User: The target is a Nudix hydrolase domain-containing protein from Campylobacterales.

Target sequence: MASLVKAYGIVPYYVKGDDIKILLCKSVASKDRWGCLKGTKTRNETAYECAKREFFEESSISVDVALFEEYFEQLNDDKDVGVWLVNFKNIENIEKYFINDTLKEQYLSWENSKVKFFSLNNLPKIKKKQQDLINEIKDFLKSKNLHH

Starting minibinder sequence: NEREEIIEALMDLLDSTIEMRRAVKKELNEIKNTGTGSKEETEFLKDIAYALMDLSNETEKAIAEAQQ

In silico complex, binder last:
């Protein structure tokens, strides 16, 4: 069941009032489904190194692995996907990368058409191989941030 | 055994393909940032990057099939 091929990434989130938003991407070759900023791990790097590297390659944002929070994964037939949550409140000068919750074009990888924050209450259509993963993240973030 | 050797070779191919695609992506980003690349050079490198992506996808499928 577990694949030998693993992909890793980061799912940034932030809280604004009662709203929680997560960062997702859509590739230029997409059929209108969104997914996590992630990529396939090579055997000469750790899962943490892969997640940081892939996120930087796709967003130009460098995230210290010390900031990685909860880990979520979805096992799929060909490739397993694992991601860490990161609270973007903890990243200095993060605002320079975004306009209206959207990653500025100069920071996009050539492969992606858009990278954008979405409210957990208004998520876009998600890639099937990541739907369960995103559902778990949504439930977790809503539960954690509503317990006050 | 032979099955394990095939899987190992496919994993080596996958690693190499990923590293080559990363090198092509790095070159594309440098061209974009300096504004010095020709349109033809950029399109050629994009074609290479897509070909490497297709190769990695097929290699992943082959690994999964060999595990069965």
């Amino acid at each position: 069941m577990a694949s030998l091929v693993k992909a890793y990434g980061i799912v940034p989130y932030y809280v604004k009032g009662d709203d929680i938003k997560i960062l997702l991407c859509k590739s230029v070759a997409s059929k209108d489904r969104w997914g996590c900023l992630k990529g396939t791990k090579t055997r000469n790097e750790t899962a943490y190194e892969c997640a940081k590297r892939e996120f930087f390659e796709e967003s130009s944002i460098s995230v210290d692995v010390a900031l990685f929070e909860e880990y979520f994964e979805q096992l799929n037939d060909d490739k397993d996907v694992g991601v860490w949550l990161v609270n973007f409140k903890n990243i200095e000068n993060i605002e320079k990368y975004f306009i209206n919750d959207t990653l500025k074009e100069q920071y996009l990888s050539w492969e992606n058409s858009k990278v954008k924050f979405f409210s957990l209450n208004n998520l876009p259509k998600i890639k099937k191989k990541q739907q369960d993963l995103i559902n778990e993240i949504k439930d977790f973030l809503k539960s954690k941030n509503l317990h006050h | 055994n032979e099955r394990e050797e095939i899987i190992e070779a496919l994993m080596d191919l996958l690693d190499s393909t990923i590293e080559m695609r990363r090198a092509v992506k790095k070159e594309l980003n440098e061209i974009k940032n300096t504004g010095t690349g020709s349109k033809e050079e950029t399109e050629f490198l994009k074609d290479i990057a897509y070909a490497l992506m297709d190769l990695s996808n097929e290699t992943e499928k082959a690994i999964a099939e060999a595990q069965q």

Reply: All structures and binding effects here are computed predictions, not measurements.

User: Rate the binder mutations Arg21 to Tyr and Lys25 to Leu as positive, negative or null for affinity.

Reply: Positive, by prediction, so this variant becomes the parent. On helix 1, Tyr21 replaces a salt bridge to target Glu111 with a hydrogen bond. Leu25 still touches target Trp110 but gives up salt bridges to Glu57 and Glu111. Neither mutation can yet take the credit.

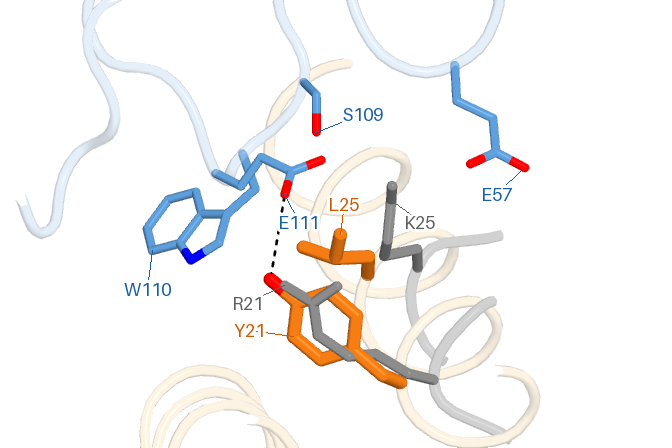
Arg21 to Tyr and Lys25 to Leu near target Glu57, Trp110 and Glu111, with old side chains gray, new ones orange and target residues blue. The close-ups each come from a single predicted structure, whose polar contacts are dashed; the text goes by what most predictions agree on, which may be fewer bonds.

User: Should I expect Leu25 to Lys to leave binding intact, or change it?

Reply: Expect a change for the better, making this the new parent. Lysine keeps the contact with target Trp110 and adds salt bridges to Glu54, Glu57 and Glu111, an acidic cluster that suits its charge. Only Tyr21 now differs from the start, so it accounts for the earlier gain.

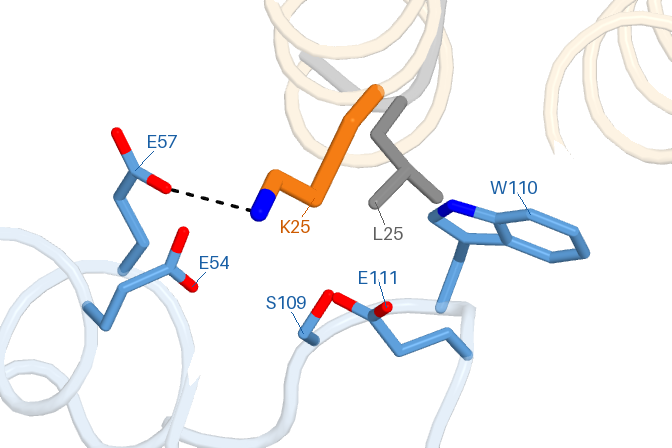
Leu25 to Lys among target Glu54, Glu57, Trp110 and Glu111.

User: How would Met11 to Tyr with Lys25 to Gln change the interaction?

Reply: It would greatly weaken it, in the model. Tyr11 keeps methionine's contact with target Arg43 and also reaches Val5. Gln25 hydrogen-bonds to target Glu111 but forms no salt bridges. The lost charge is a plausible cause, though Tyr11 may contribute.

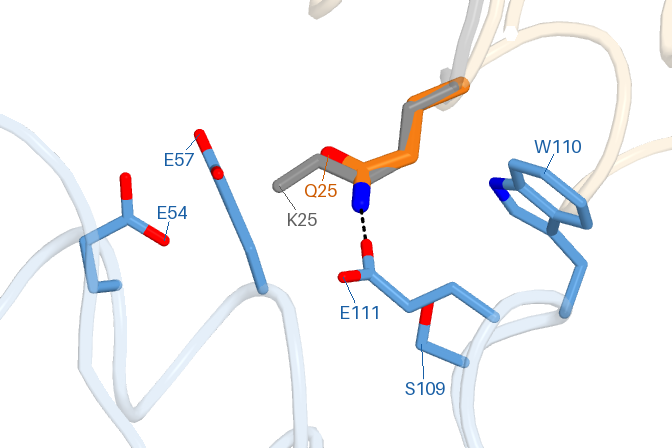
Lys25 to Gln near target Glu54, Glu57, Trp110 and Glu111.

User: I'm curious whether Arg22 to His holds the target more firmly than the parent does.

Reply: No, far less firmly, as predicted. Arg22, on helix 1, forms a salt bridge with target Glu57 despite lying against the like-charged Arg53. The shorter, mostly neutral histidine hydrogen-bonds to target Arg53, Glu54 and Glu57, which apparently cannot replace that ion pair.

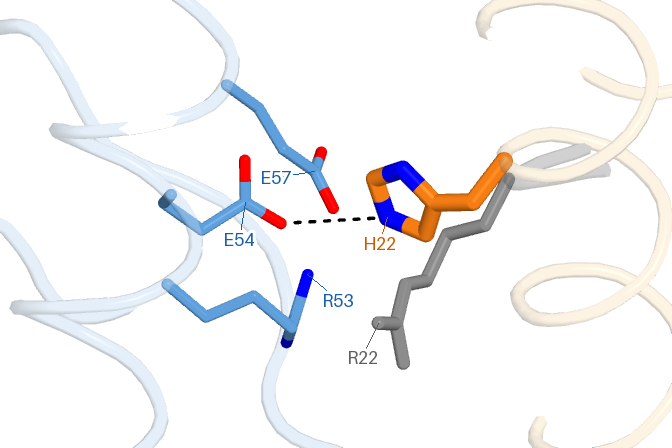
Arg22 to His beside target Arg53, Glu54 and Glu57.

User: Say what Arg22 to Tyr with Tyr50 to Phe does to the interaction.

Reply: It is predicted to loosen it sharply. Tyr22 rests against target Arg53 and Glu57 without the salt bridge, while Phe50, on helix 2, keeps tyrosine's contact with target Trp110. That points toward position 22, though the mutations are not separated.

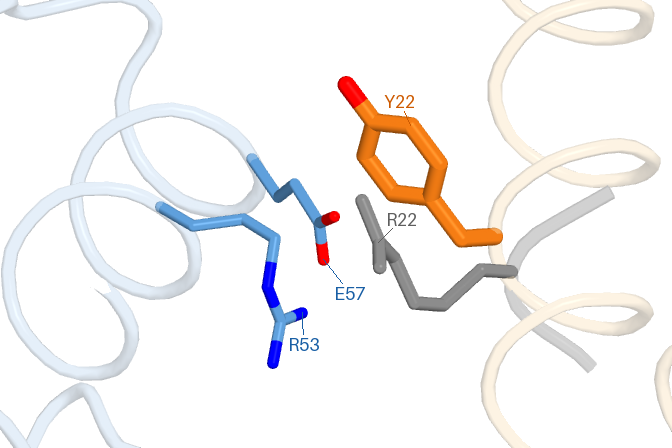
Arg22 to Tyr beside target Arg53 and Glu57.

User: Can you tell me whether Met11 to Glu improves or worsens binding?

Reply: It worsens predicted binding considerably. Glutamate keeps methionine's contact with target Arg43 and even adds a salt bridge, so the contacts don't explain the loss. Perhaps another acid is unwelcome where binder Glu8, Asp12 and Asp15 already surround that arginine.

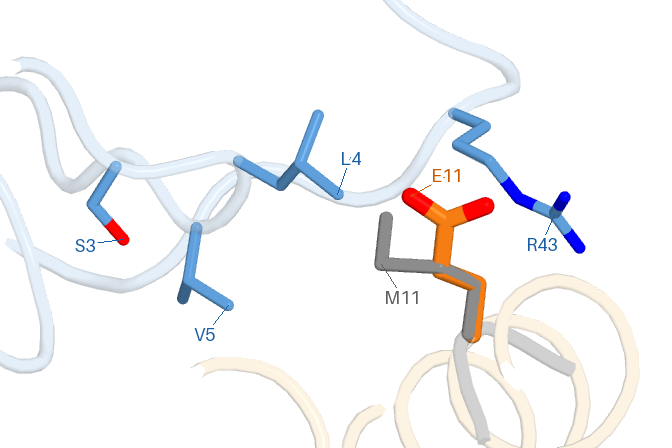
Met11 to Glu near target Val5 and Arg43.

User: How do you rate Lys25 to His with Lys32 to Glu for affinity?

Reply: Strongly negative, the prediction says. His25 stays against target Glu57 and Trp110 but loses lysine's salt bridges. Glu32 drops the hydrogen bonds to the backbone of target Glu105 and Leu108 and only grazes Trp110. Either could matter.

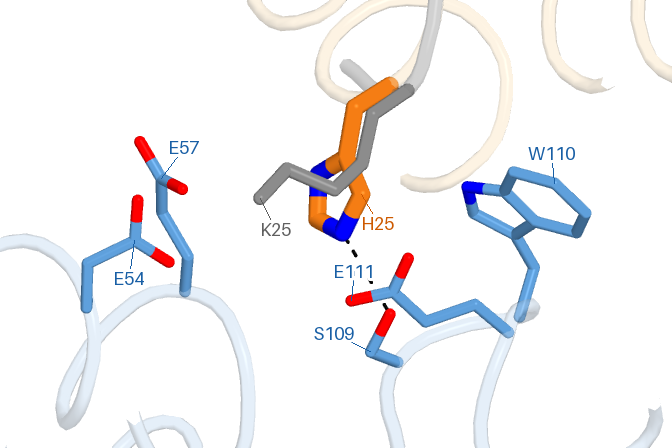
Lys25 to His near target Glu54, Glu57, Trp110 and Glu111.

User: Should I expect Asp15 to Asn with Tyr21 to Arg to alter binding?

Reply: Yes, expect it to be much worse. Asn15 keeps the hydrogen bond to target Arg43's backbone but loses the salt bridge and the contact with Thr42. Arg21 regains its salt bridge to target Glu111, yet undoes a favorable mutation, so asparagine's share is uncertain.

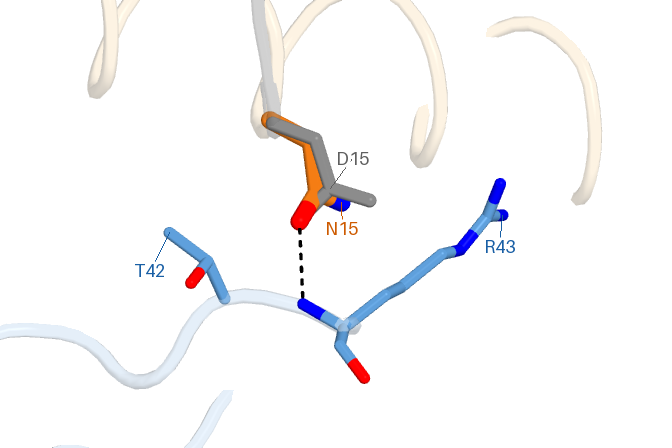
Asp15 to Asn beside target Thr42 and Arg43.

User: How would Lys25 to Met change the interaction?

Reply: It would weaken it, as computed. Methionine touches target Trp110 and Glu111 but forms no salt bridges, and binder Ala49 and Met53 lose contact with Trp110. As with leucine, a nonpolar chain seems to do only part of lysine's job.

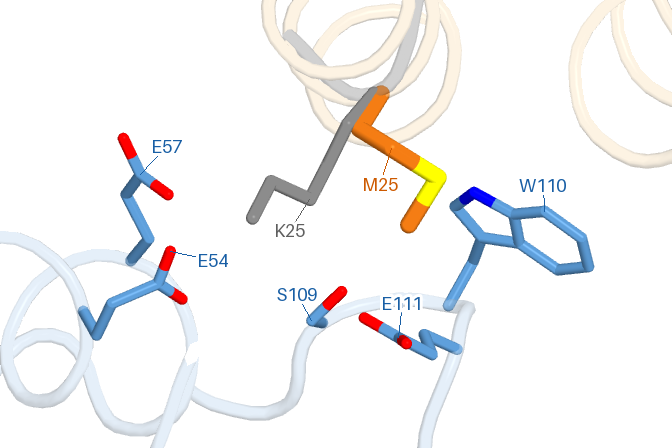
Lys25 to Met near target Glu54, Glu57, Trp110 and Glu111.

User: Does Asp12 to Ser with Glu19 to Arg hold the target more firmly than the parent?

Reply: No, the predicted hold is far weaker, and the binder sits differently. Asp12's salt bridge to target Arg43 disappears, as does Glu19's faint contact with Thr42, and neither replacement finds a steady partner. Removing acids near an arginine may be responsible.

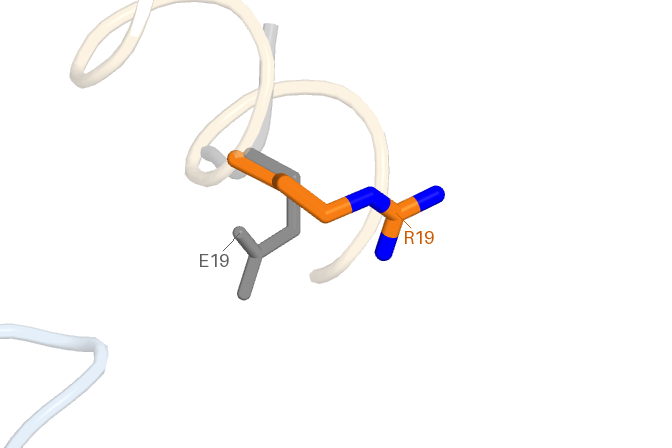
Glu19 to Arg, with the old binder laid onto the new pose and no target residue close enough to draw.

User: Say what Lys32 to Glu with Gln67 to Ala does.

Reply: Nothing notable; the modelled interaction holds, and the parent stays. Glu32 again gives up the backbone hydrogen bonds to target Glu105 and Leu108, while Ala67, ending helix 2, still touches target Leu4. This suggests His25 caused the earlier drop when paired with Glu32.

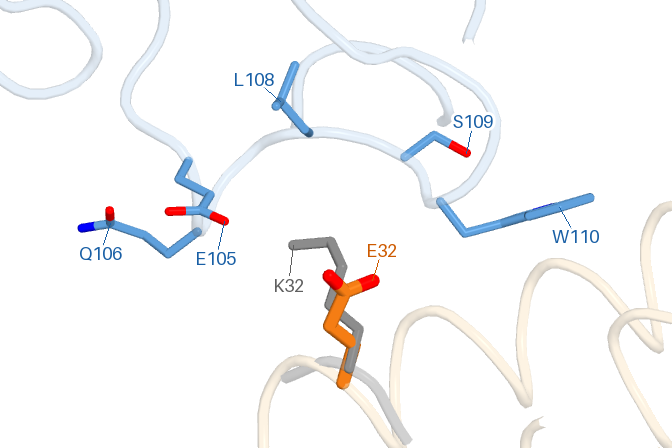
Lys32 to Glu near target Glu105, Leu108 and Trp110.

User: Does Ile63 to Val with Ala64 to Leu improve or worsen binding?

Reply: It worsens it, by prediction. On helix 2, Val63 keeps isoleucine's contact with target Val5 and adds Leu4, while Leu64 presses against target Asp78, which alanine only brushed. A greasy group beside a carboxylate may be unfavorable, but neither mutation is isolated.

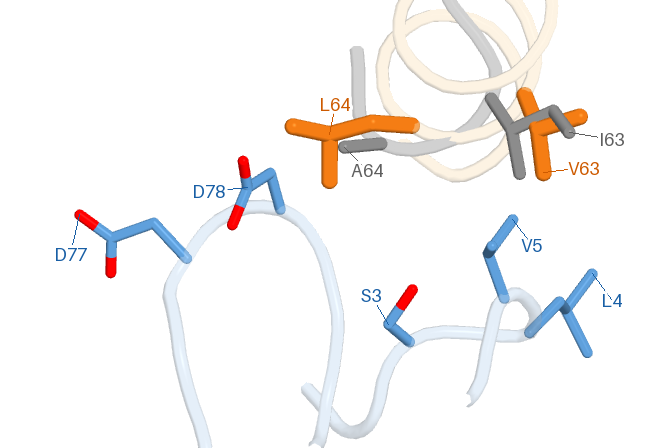
Ile63 to Val and Ala64 to Leu near target Leu4, Val5, Asp77 and Asp78.

User: Rate Lys25 to Phe for affinity.

Reply: Most likely very negative, going by the model. The ring meets target Glu57 and Ser109, losing both the salt bridges and the Trp110 contact. Binder Asn29 also loses its hydrogen bonds to target Ser109 and Trp110, suggesting that the bulk disturbs its surroundings.

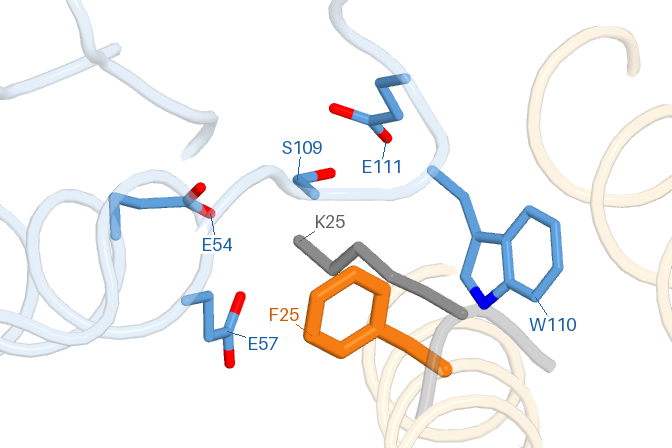
Lys25 to Phe near target Glu57, Ser109 and Trp110.

User: Should I expect Asn29 to Arg with Lys61 to Arg to leave binding intact, or change it?

Reply: Expect it to stay intact, so the parent is kept. Arg29 trades hydrogen bonds with target Ser109 and Trp110 for others to the backbone of Glu57, Gln106, Tyr107 and Leu108, perhaps an even exchange. Arg61, like lysine, hardly reaches target Asp78.

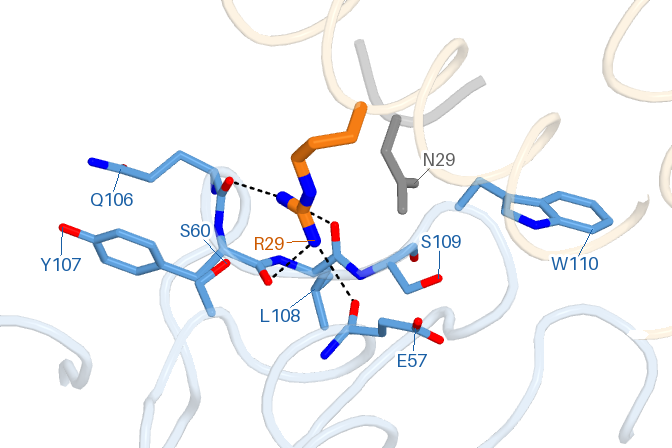
Asn29 to Arg near target Glu57, Gln106, Tyr107, Leu108 and Ser109.

User: How would Glu8 to Arg with Tyr21 to Ser change the interaction?

Reply: It is predicted to weaken it. Arg8 loses the salt bridge to target Arg43, and the short Ser21 loses the hydrogen bond to target Glu111. Neither makes a lasting new contact, and either could contribute.

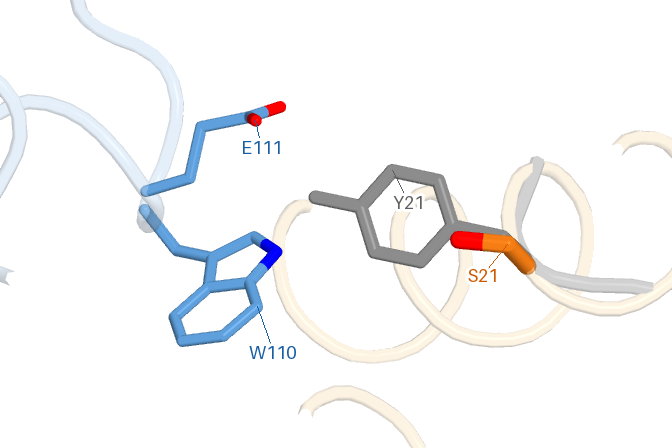
Tyr21 to Ser near target Trp110 and Glu111.

User: Would Glu8 to Arg with Leu55 to Met bind more firmly than the parent?

Reply: No, less firmly, in the prediction. Arg8 again forfeits the salt bridge to target Arg43, and binder Asp15 loses its hydrogen bond to that residue's backbone. Position 55 has no steady target contact either way, making the charge reversal the likelier cause.

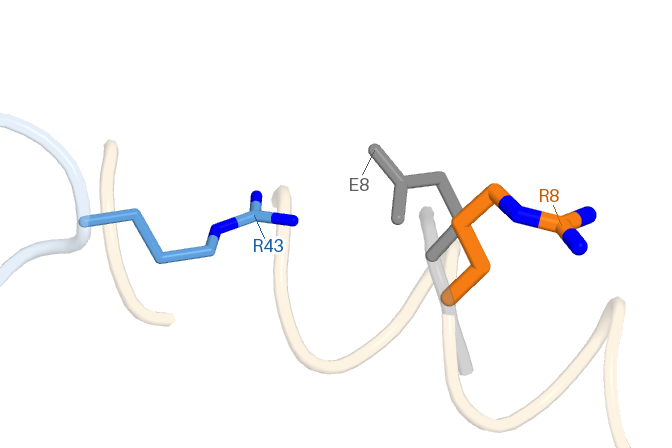
Glu8 to Arg near target Arg43.

User: Say what Ala49 to Phe does to the interaction.

Reply: Little changes in predicted binding, and the parent remains. Like alanine, this helix 2 phenylalanine touches target Trp110. Binder Lys32 gains contact with that ring while Lys25 and Met53 lose it, so the bulk seems merely to rearrange the packing.

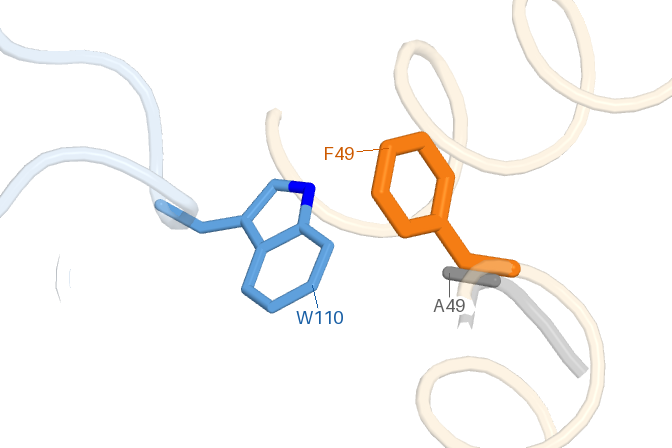
Ala49 to Phe beside target Trp110.

User: Can you tell me whether Glu8 to Gln with Arg22 to Pro improves or worsens binding?

Reply: It worsens predicted binding greatly, and no reliable bound arrangement emerges. The mutations remove the charges that pair with target Arg43 and Glu57, and proline may disrupt helix 1, but the new contacts cannot be judged.

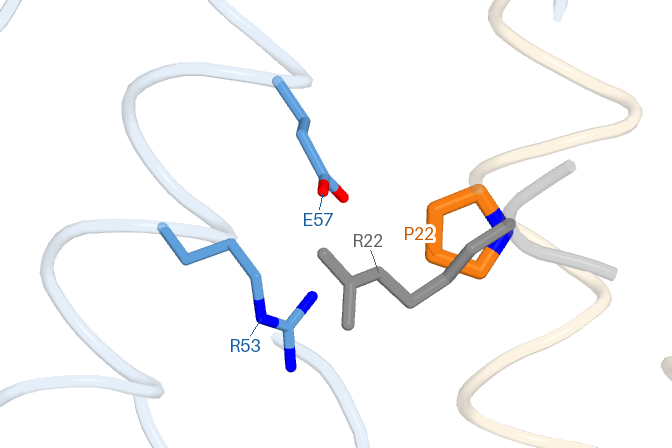
Arg22 to Pro near target Arg53 and Glu57, with the variant laid onto the earlier design's pose.

User: Which design is best overall?

Reply: The second variant, whose only net mutation is Arg21 to Tyr. It is predicted to bind far better than the start, with a confidently modelled interface.

Final sequence: NEREEIIEALMDLLDSTIEMYRAVKKELNEIKNTGTGSKEETEFLKDIAYALMDLSNETEKAIAEAQQ

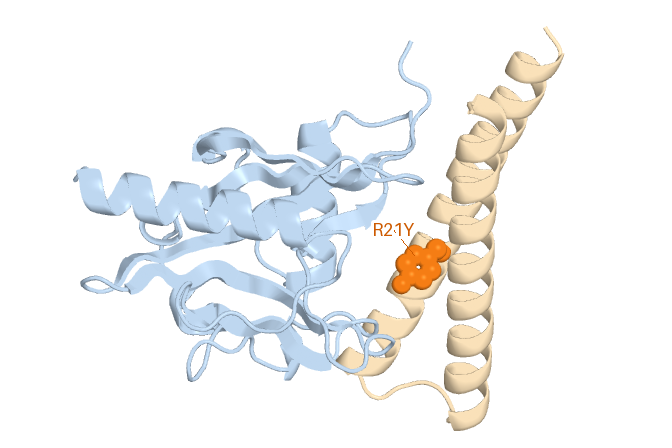
The whole final complex, with the target pale blue, the binder pale orange and the changed side chain, Tyr21, as orange spheres.

User: What does this target want from a binder?

Reply: The predictions favor long, positive side chains on helix 1, Arg22 and Lys25, facing the acidic patch around target Glu57, with Tyr21 hydrogen-bonding to Glu111. Around target Arg43 they favor acids at binder positions 8, 12 and 15, though these were only changed in combination, and methionine at 11.

Nonpolar contacts complete the modelled interface: binder Leu28, Ala49, Tyr50 and Met53 meet target Trp110, while Leu14 and Ile63 meet Val5 and Ile18 meets Thr40 and Thr42. Binder positions 29, 32, 49, 61 and 67 tolerate the mutations tried.

The predictions argue against uncharged or aromatic replacements at 22 and 25, glutamate at 11, arginine at 8 and probably proline within helix 1. An added salt bridge does not by itself mean better predicted binding.